# Reviewing nanobody substitutions against a mycobacterial cupin

The target is a cupin domain-containing protein from Mycobacteriaceae, possibly a single domain of a longer chain. The site lies mostly on β-strands and mixes hydrophobic side chains with charged ones. The binder is a nanobody of 112 residues. All structures and binding changes here come from a computer model's assessment of predicted interfaces, and none has been measured.

Target sequence: MLLAGPASATPGTGVQVETLSKNTVNGVDYIVTQITVAPGGGTGWHYHPGEVFGFIKEGTMTHYGPNCLVDDVFATGVPVKEGVGPGFVHNGRNEGSTPLVMEVVYINPVGTPLSVEVPEPENCTIP

Starting binder: EVQLVESGGGLVQAGGSLRLSCVASGIIWTIIGYAWYRQPPGNERDWVATIAPDYSYSADSVKGRFTVSRDNAKNTLYLQMNSLEPEDTATYYCWDPYNSIWGQGTLVTVSS

Co-folded model of the target and the binder:
Amino acid sequence: MLLAGPASATPGTGVQVETLSKNTVNGVDYIVTQITVAPGGGTGWHYHPGEVFGFIKEGTMTHYGPNCLVDDVFATGVPVKEGVGPGFVHNGRNEGSTPLVMEVVYINPVGTPLSVEVPEPENCTIP
Amino acid sequence: EVQLVESGGGLVQAGGSLRLSCVASGIIWTIIGYAWYRQPPGNERDWVATIAPDYSYSADSVKGRFTVSRDNAKNTLYLQMNSLEPEDTATYYCWDPYNSIWGQGTLVTVSS
């Protein structure tokens, strides 16, 4: 069932998510998570209905855009800003040999999912 | 309205110090991280340092020389630059990921 329903963090392969804080102000959720991605793992293909910012705490994230090409590589300390909406499908992968640890801030209208999982783009072999 | 204003740039001799300031805005200032970038003349914009809610980090090229900090009461981000070298010459920008905006930049020129 892919119809609208409760949202969750973007599960992937080798991913663990810890919610560090959540605050709601004027109908907007401000959620801080820590996401750990094992070597060879990834977030899976998804988009965000709300604003998402990431900060690479350890390791390196290889970022794939909707055309199934790497559009950026984020090293430790580098901030990440994701696009908003279904036109900004992406997949964040750990192609290194050590854990990738990110601190992710979601700014999301209450009642909307933090991310929406989608199938792989056509002609794409990146899981 | 909402904007980022960098200041503190100028001409300085190699080995000297400068402190850059960026007045940042945002409703939830303390949970949103901010970053400093620099653009050397004729080159691409490079990441310098990030201050996140519970940690900070600097690029290897400036580690030990540059320190990022924040004053939450003033919504101000600082970049303390010590032991400046000519290769630190650049326009320095702060970046607000919440509003997806850059400041106008402040020029730092390091002469030998």

Numbering runs sequentially along each chain and follows no antibody scheme. In the starting model, the binder's CDR1 reaches the target's Y30, I107 and P79, CDR2 lies around F55 and G77, and CDR3 meets F53, P79, K81 and I107. The binder's framework residue W47 rests on the target's G77 and V78. Every substitution is in the binder, and each variant is built on the running best and compared with it.

## 1. G33E+P97S

The binder's G33, in CDR1, grazes the target's F55, and its P97, in CDR3, packs against the target's F53. G33E+P97S is predicted to impair binding. The model cannot place this variant with confidence. Polar side chains may be poor partners for the two phenylalanines, though the substitutions cannot be judged separately.

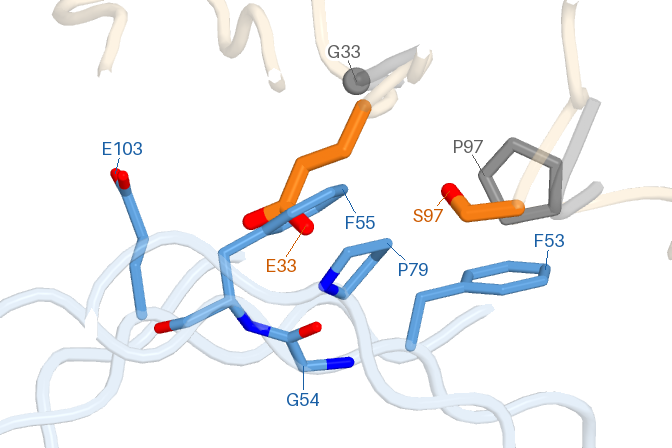
P97S and G33E are laid onto the earlier design's pose near target F53, F55 and P79, with old side chains in gray, new ones in orange and target residues in blue. Only one of the repeated predictions is pictured each time, with dashes for its possible hydrogen bonds; some don't hold up in repeat predictions, and the text doesn't count them.

## 2. I31L+A52Y+P97V

The binder's I31 (CDR1), A52 (CDR2) and P97 rest on the target's Y30, F55 and F53, respectively. When you put I31L+A52Y+P97V into the binder, predicted affinity falls. No reliable pose emerges. Alanine to tyrosine is the largest change in size, so crowding at the target's F55 is one possible cause.

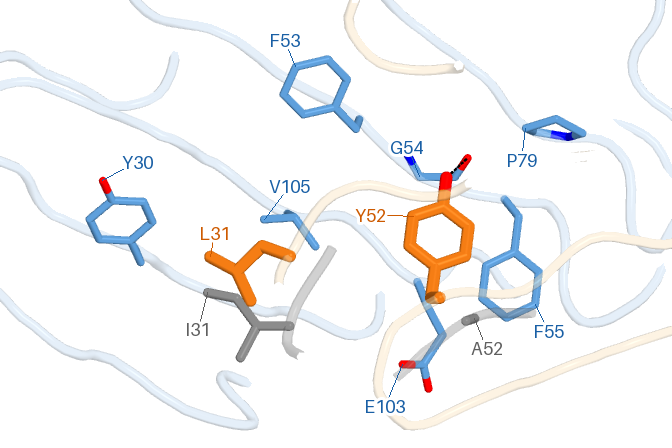
A52Y and I31L are shown with target residues including Y30, F53 and F55.

## 3. I28T+G33F+A52F

In CDR1, I28 packs against the target's Y30, while the binder's G33 and A52 both lie by the target's F55. The I28T+G33F+A52F variant's engagement with the target likely fades. Its binding mode is uncertain. The two added rings might compete for space, and threonine offers less hydrophobic surface than isoleucine.

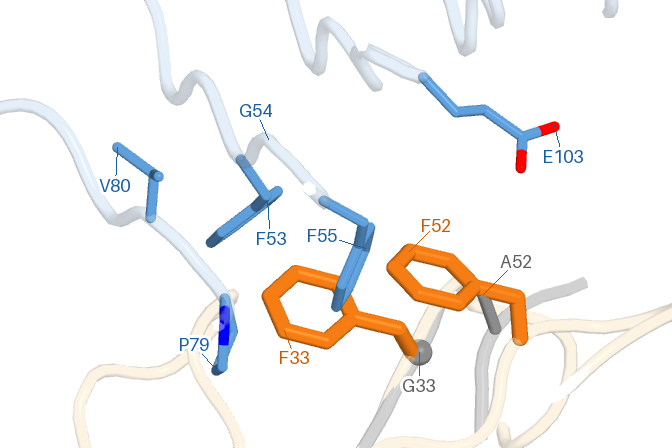
A52F and G33F are laid onto the earlier design's pose near target F53, G54 and F55.

## 4. T50L+P97Q

The binder's T50, in CDR2, touches the target's F55 and hydrogen-bonds to the backbone of its G77, while P97 sits on the target's F53. Modelled engagement by the T50L+P97Q variant wanes, and no dependable pose is found. Leucine lacks threonine's hydroxyl and glutamine brings a polar group to a hydrophobic contact, so either could contribute.

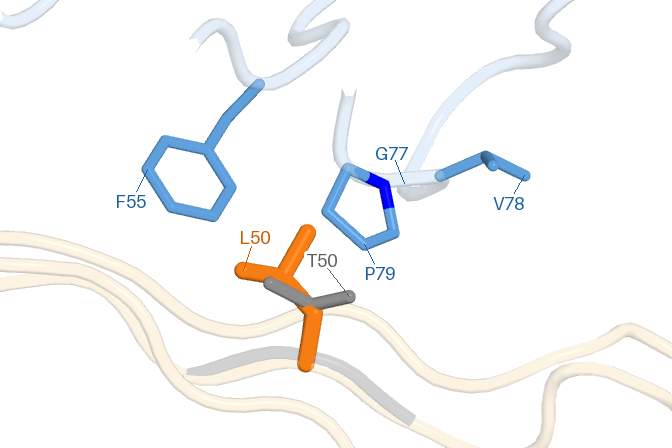
T50L is laid onto the earlier design's pose beside target F55, G77, V78 and P79.

## 5. P97K

Here only P97, the binder's contact with the target's F53, changes. P97K impairs predicted binding, again leaving the pose unresolved. A long, positively charged side chain probably fits poorly on this hydrophobic patch, with the target's own K81 nearby. The starting design stays the running best.

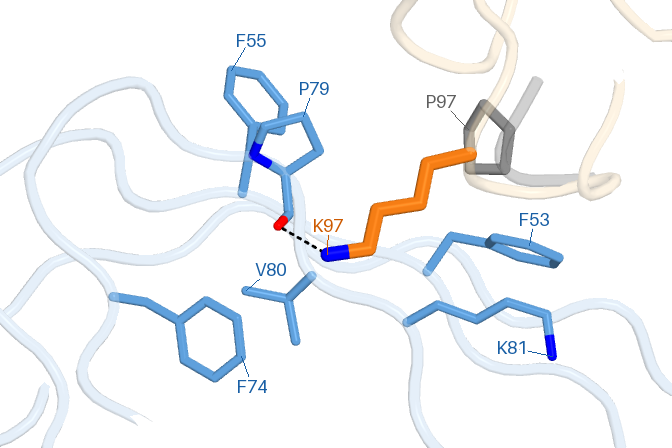
P97K is shown with target residues including F53, P79 and K81.

## 6. T50W+Y55R+P97E

Besides T50 and P97, this variant replaces the CDR2 residue Y55, which packs against the target's F55, K57 and E103 and hydrogen-bonds to the F55 backbone. With T50W+Y55R+P97E in the binder, computed affinity falls. There is no trustworthy pose to inspect. Bulk at position 50 and charge at 97 are both plausible causes, and the arginine's effect is unknown.

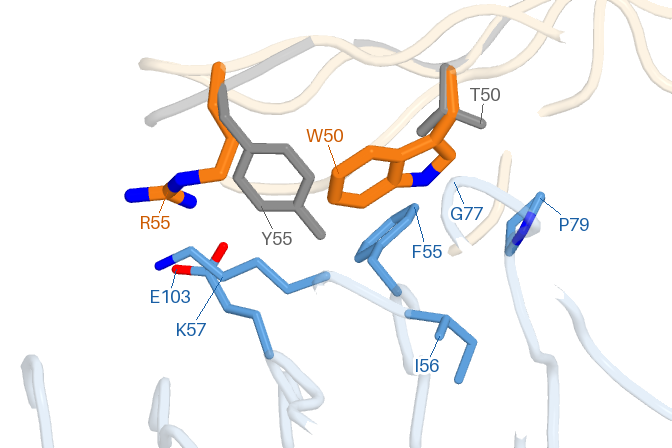
Y55R and T50W are laid onto the earlier design's pose near target F55, K57, G77 and E103.

## 7. Y55K+P97V

The binder gives up Y55, with its hydrogen bond and packing around the target's F55, and P97, on the target's F53. The Y55K+P97V variant's engagement with the target likely intensifies by a large margin, and it becomes the running best.

The new K55 has no lasting contact, whereas V97 packs against both F53 and P79 of the target. Elsewhere, binder I32 gains target F53, and binder Y57 gains target F55 and K57. Binder I28, A35 and T50 lose their packing on Y30, P79 and F55, respectively. Valine's compact hydrophobic shape seems suited to its patch, but P97V was also part of variant 2, and neither substitution is tested alone.

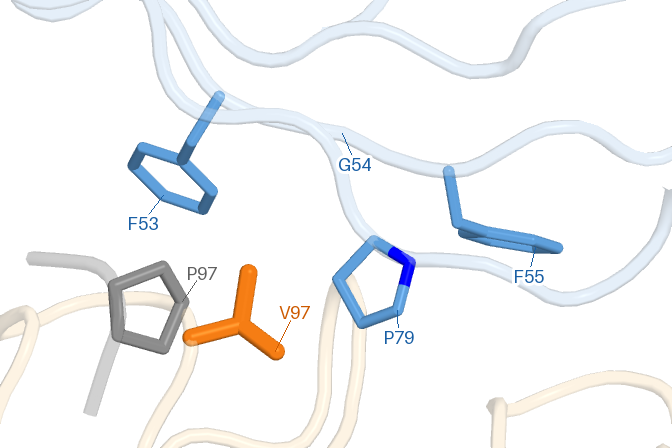
P97V is shown with target F53, G54, F55 and P79.

## 8. Y57N+Y98M

The binder's Y57, in CDR2, spans the target's F55, K57, T76 and G77. Its Y98, in CDR3, lies against the target's F53 and I107. Predicted engagement by the Y57N+Y98M variant wanes sharply, and the model no longer settles on a pose. Asparagine is probably too small to cover the same surface as Y57, although the methionine may share responsibility.

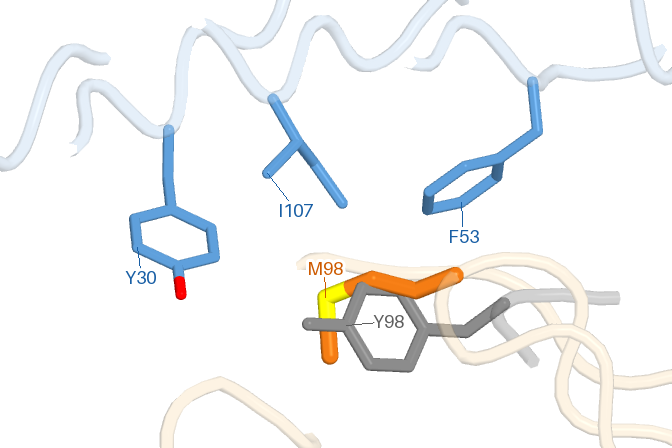
Y98M is shown with target Y30, F53 and I107.

## 9. Y98P

This time the binder's Y98, on the target's F53 and I107, is replaced alone. Y98P is worth a look, because it improves predicted binding, and it joins the running best. Proline keeps the F53 contact, gives up I107 and makes a backbone hydrogen bond to the target's K81. The binder's W95 also begins to pack against K81. Proline may hold CDR3 in a shape that favors both new interactions.

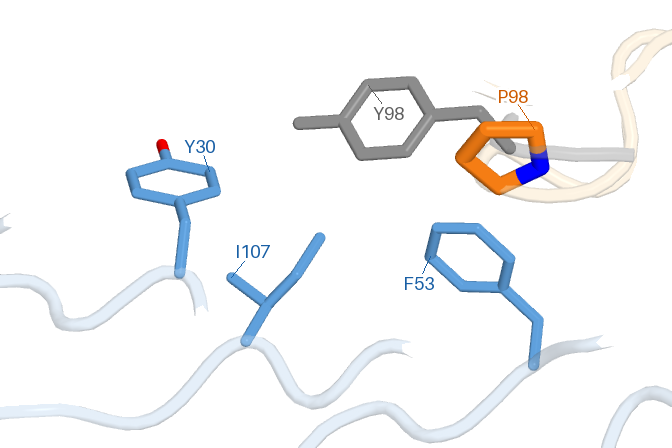
Y98P is shown with target Y30, F53 and I107.

## 10. P53Y+S100Q

In the running best, the binder's P53 (CDR2) only brushes the target's E103, and S100 (CDR3) only brushes K81. When you put P53Y+S100Q into the binder, expected affinity falls. Q100 packs against the target's K81, but Y53 merely grazes the target's V32 and E103, and the pose shifts. Binder W29, Y57 and W95 lose their contacts with Y30, T76 and K81, respectively. The larger side chains appear to cost more packing than they add.

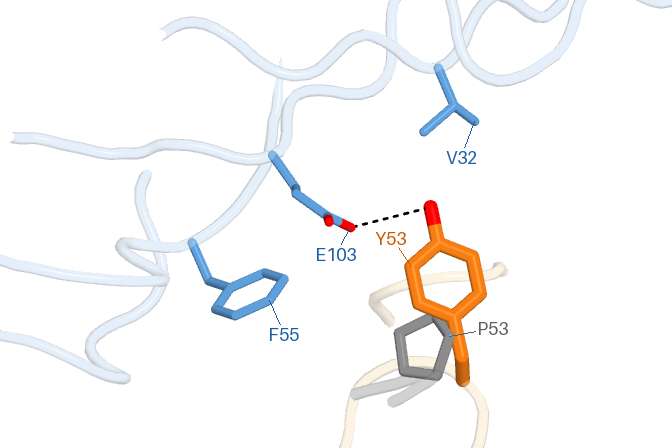
P53Y is shown with target V32, F55 and E103.

## 11. W29E+Y57W+W95M

The binder's W29 (CDR1) rests on the target's Y30 and I107, Y57 spans the target's F55, K57, T76 and G77, and W95 (CDR3) covers P79 and K81. The W29E+Y57W+W95M variant's engagement likely fades steeply. Neither E29 nor M95 holds a contact, and W57 keeps the tyrosine's partners except T76. Losing two broad tryptophan surfaces is a reasonable explanation, though their individual shares are unknown.

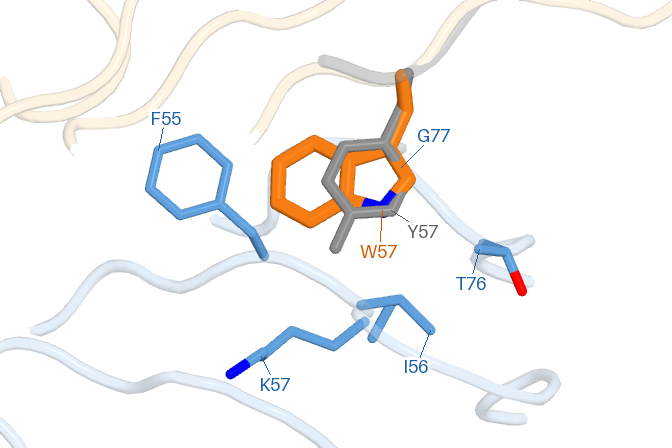
Y57W is shown with target F55, I56, K57, T76 and G77.

## 12. A52F

The binder's A52 sets its methyl group against the target's F55. Computed engagement by the A52F variant wanes. The new ring still touches F55, and now the binder's K55 does too, coming close to the target's K57. That pairing of positive charges may be unfavorable, and the ring adds no new packing partner to offset it.

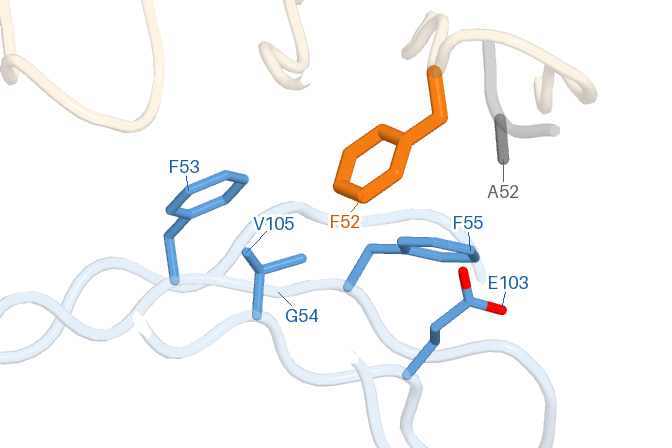
A52F is shown with target residues including F53, F55 and E103.

## 13. S56T

The binder's S56, in CDR2, has no persistent target contact. S56T leaves predicted binding about where it was, and is not carried forward. Threonine makes no stable contact either, as might be expected of so small a change. The binder's W29 loses its packing on the target's Y30 at no evident cost.

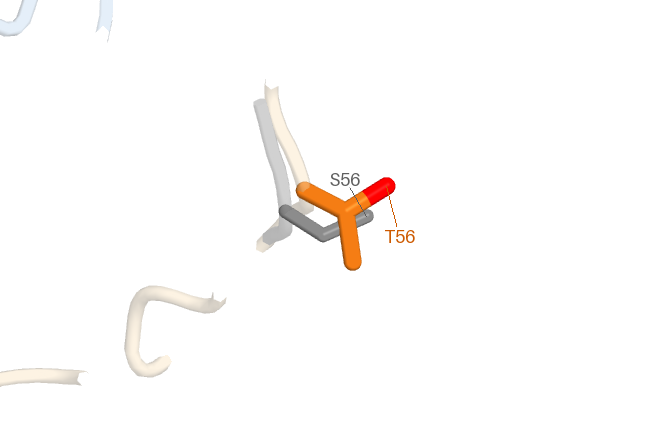
S56T is shown with no target residue close enough to draw.

## 14. I31L+G33F+S100D

By now neither I31 nor G33 of the binder holds a target contact, and S100 only skims the target's K81. When you put I31L+G33F+S100D into the binder, predicted affinity rises, and all three enter the running best.

F33 packs across the target's F53, G54 and F55, while L31 stays clear and D100 hardly reaches K81. The ring is the likeliest contributor, since a target glycine can leave room between larger neighbors, but it is not tested alone. G33F also appeared in variant 3, on a different background and alongside A52F.

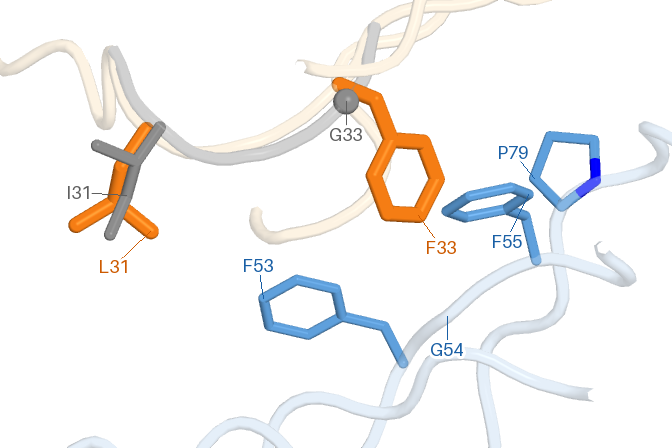
G33F and I31L are shown with target F53, G54, F55 and P79.

## 15. Y57F

The binder's Y57 now lies against the target's F55, T76 and G77, and the substitution removes only its hydroxyl. The Y57F variant's engagement with the target likely fades. Phenylalanine keeps the same partners, so the contacts do not explain the drop.

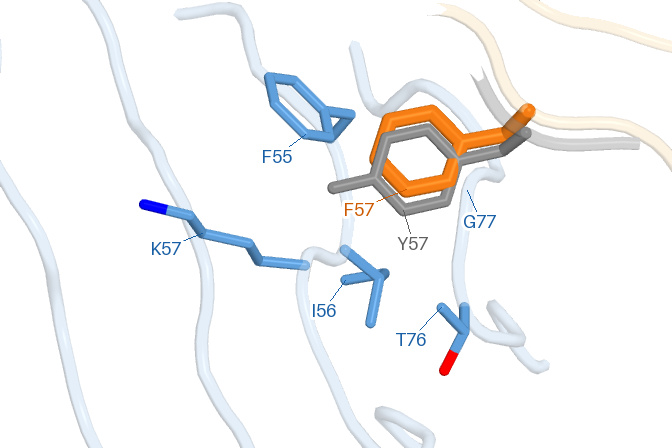
Y57F is shown with target F55, I56, K57, T76 and G77.

## 16. A52F

The binder's A52 still touches the target's F55, which now also meets the binder's F33. On this background, predicted engagement by the A52F variant wanes markedly. F52 packs against F55 alone, and no changed contact accounts for the loss. Crowding would fit every aromatic substitution tried at position 52, and F33 may leave even less room.

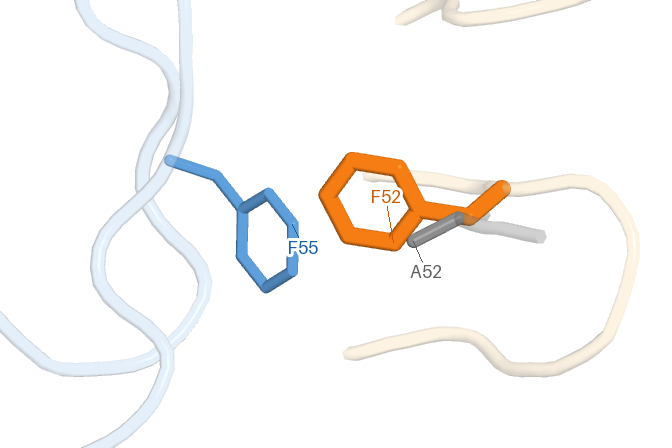
A52F is shown with target F55.

## 17. Y34P

The binder's Y34, which follows F33 in CDR1, makes no sustained target contact. Y34P improves predicted binding and is carried forward. The proline also stays off the target, but binder P53 gains packing on target F55, while binder A35 loses a contact it had regained with target P79. The benefit is probably indirect, perhaps through backbone shape near F33.

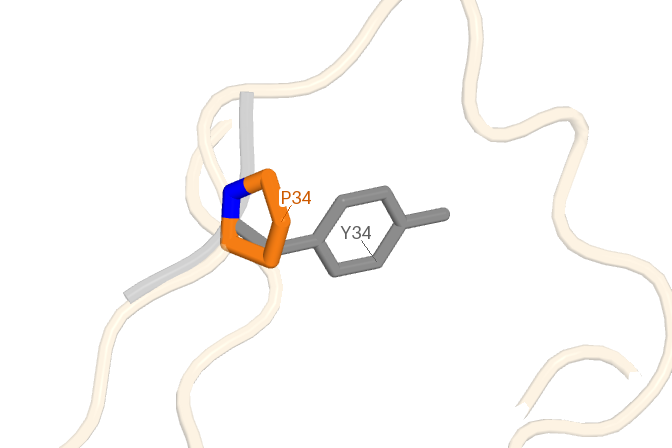
Y34P is shown with no target residue close enough to draw.

## The final design

Variant 17 is the best overall and carries I31L+G33F+Y34P+Y55K+P97V+Y98P+S100D. It is predicted to bind far better than the starting design, with a confidently modelled interface.

Final binder: EVQLVESGGGLVQAGGSLRLSCVASGIIWTLIFPAWYRQPPGNERDWVATIAPDKSYSADSVKGRFTVSRDNAKNTLYLQMNSLEPEDTATYYCWDVPNDIWGQGTLVTVSS

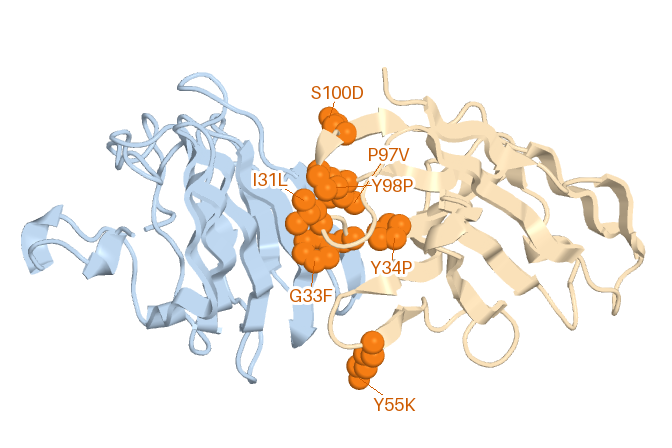
The whole final complex shows the target in pale blue, the binder in pale orange and the side chains that differ from the start as orange spheres.

## What this target wants from a binder

The predictions favor hydrophobic cover over the target's F53, G54, F55 and P79. Binder F33 lays an aromatic ring across the first three and reaches V105, while compact V97 bridges F53 and P79. Both arrived with other substitutions, so their individual value is inferred. Proline at binder position 98 helps on its own, touching F53 and making a backbone hydrogen bond to K81. Proline at position 34 also helps alone, without touching the target.

Around this center, the models favor small binder residues at 52 and 53 against the target's F55, and tyrosine at 57 across F55, T76 and G77. Binder W95 supplies a broad surface over P79 and K81, W47 covers G77 and V78, and T50 hydrogen-bonds to the G77 backbone. These three are sensible to keep, although none was changed alone.

The clearest things to avoid, by prediction, are an aromatic ring at binder position 52, lysine at 97 and loss of the hydroxyl at 57. Other polar residues at 97, bulkier ones at 50 and tyrosine at 53 also fare poorly, but only combinations were tried, so that evidence is weaker.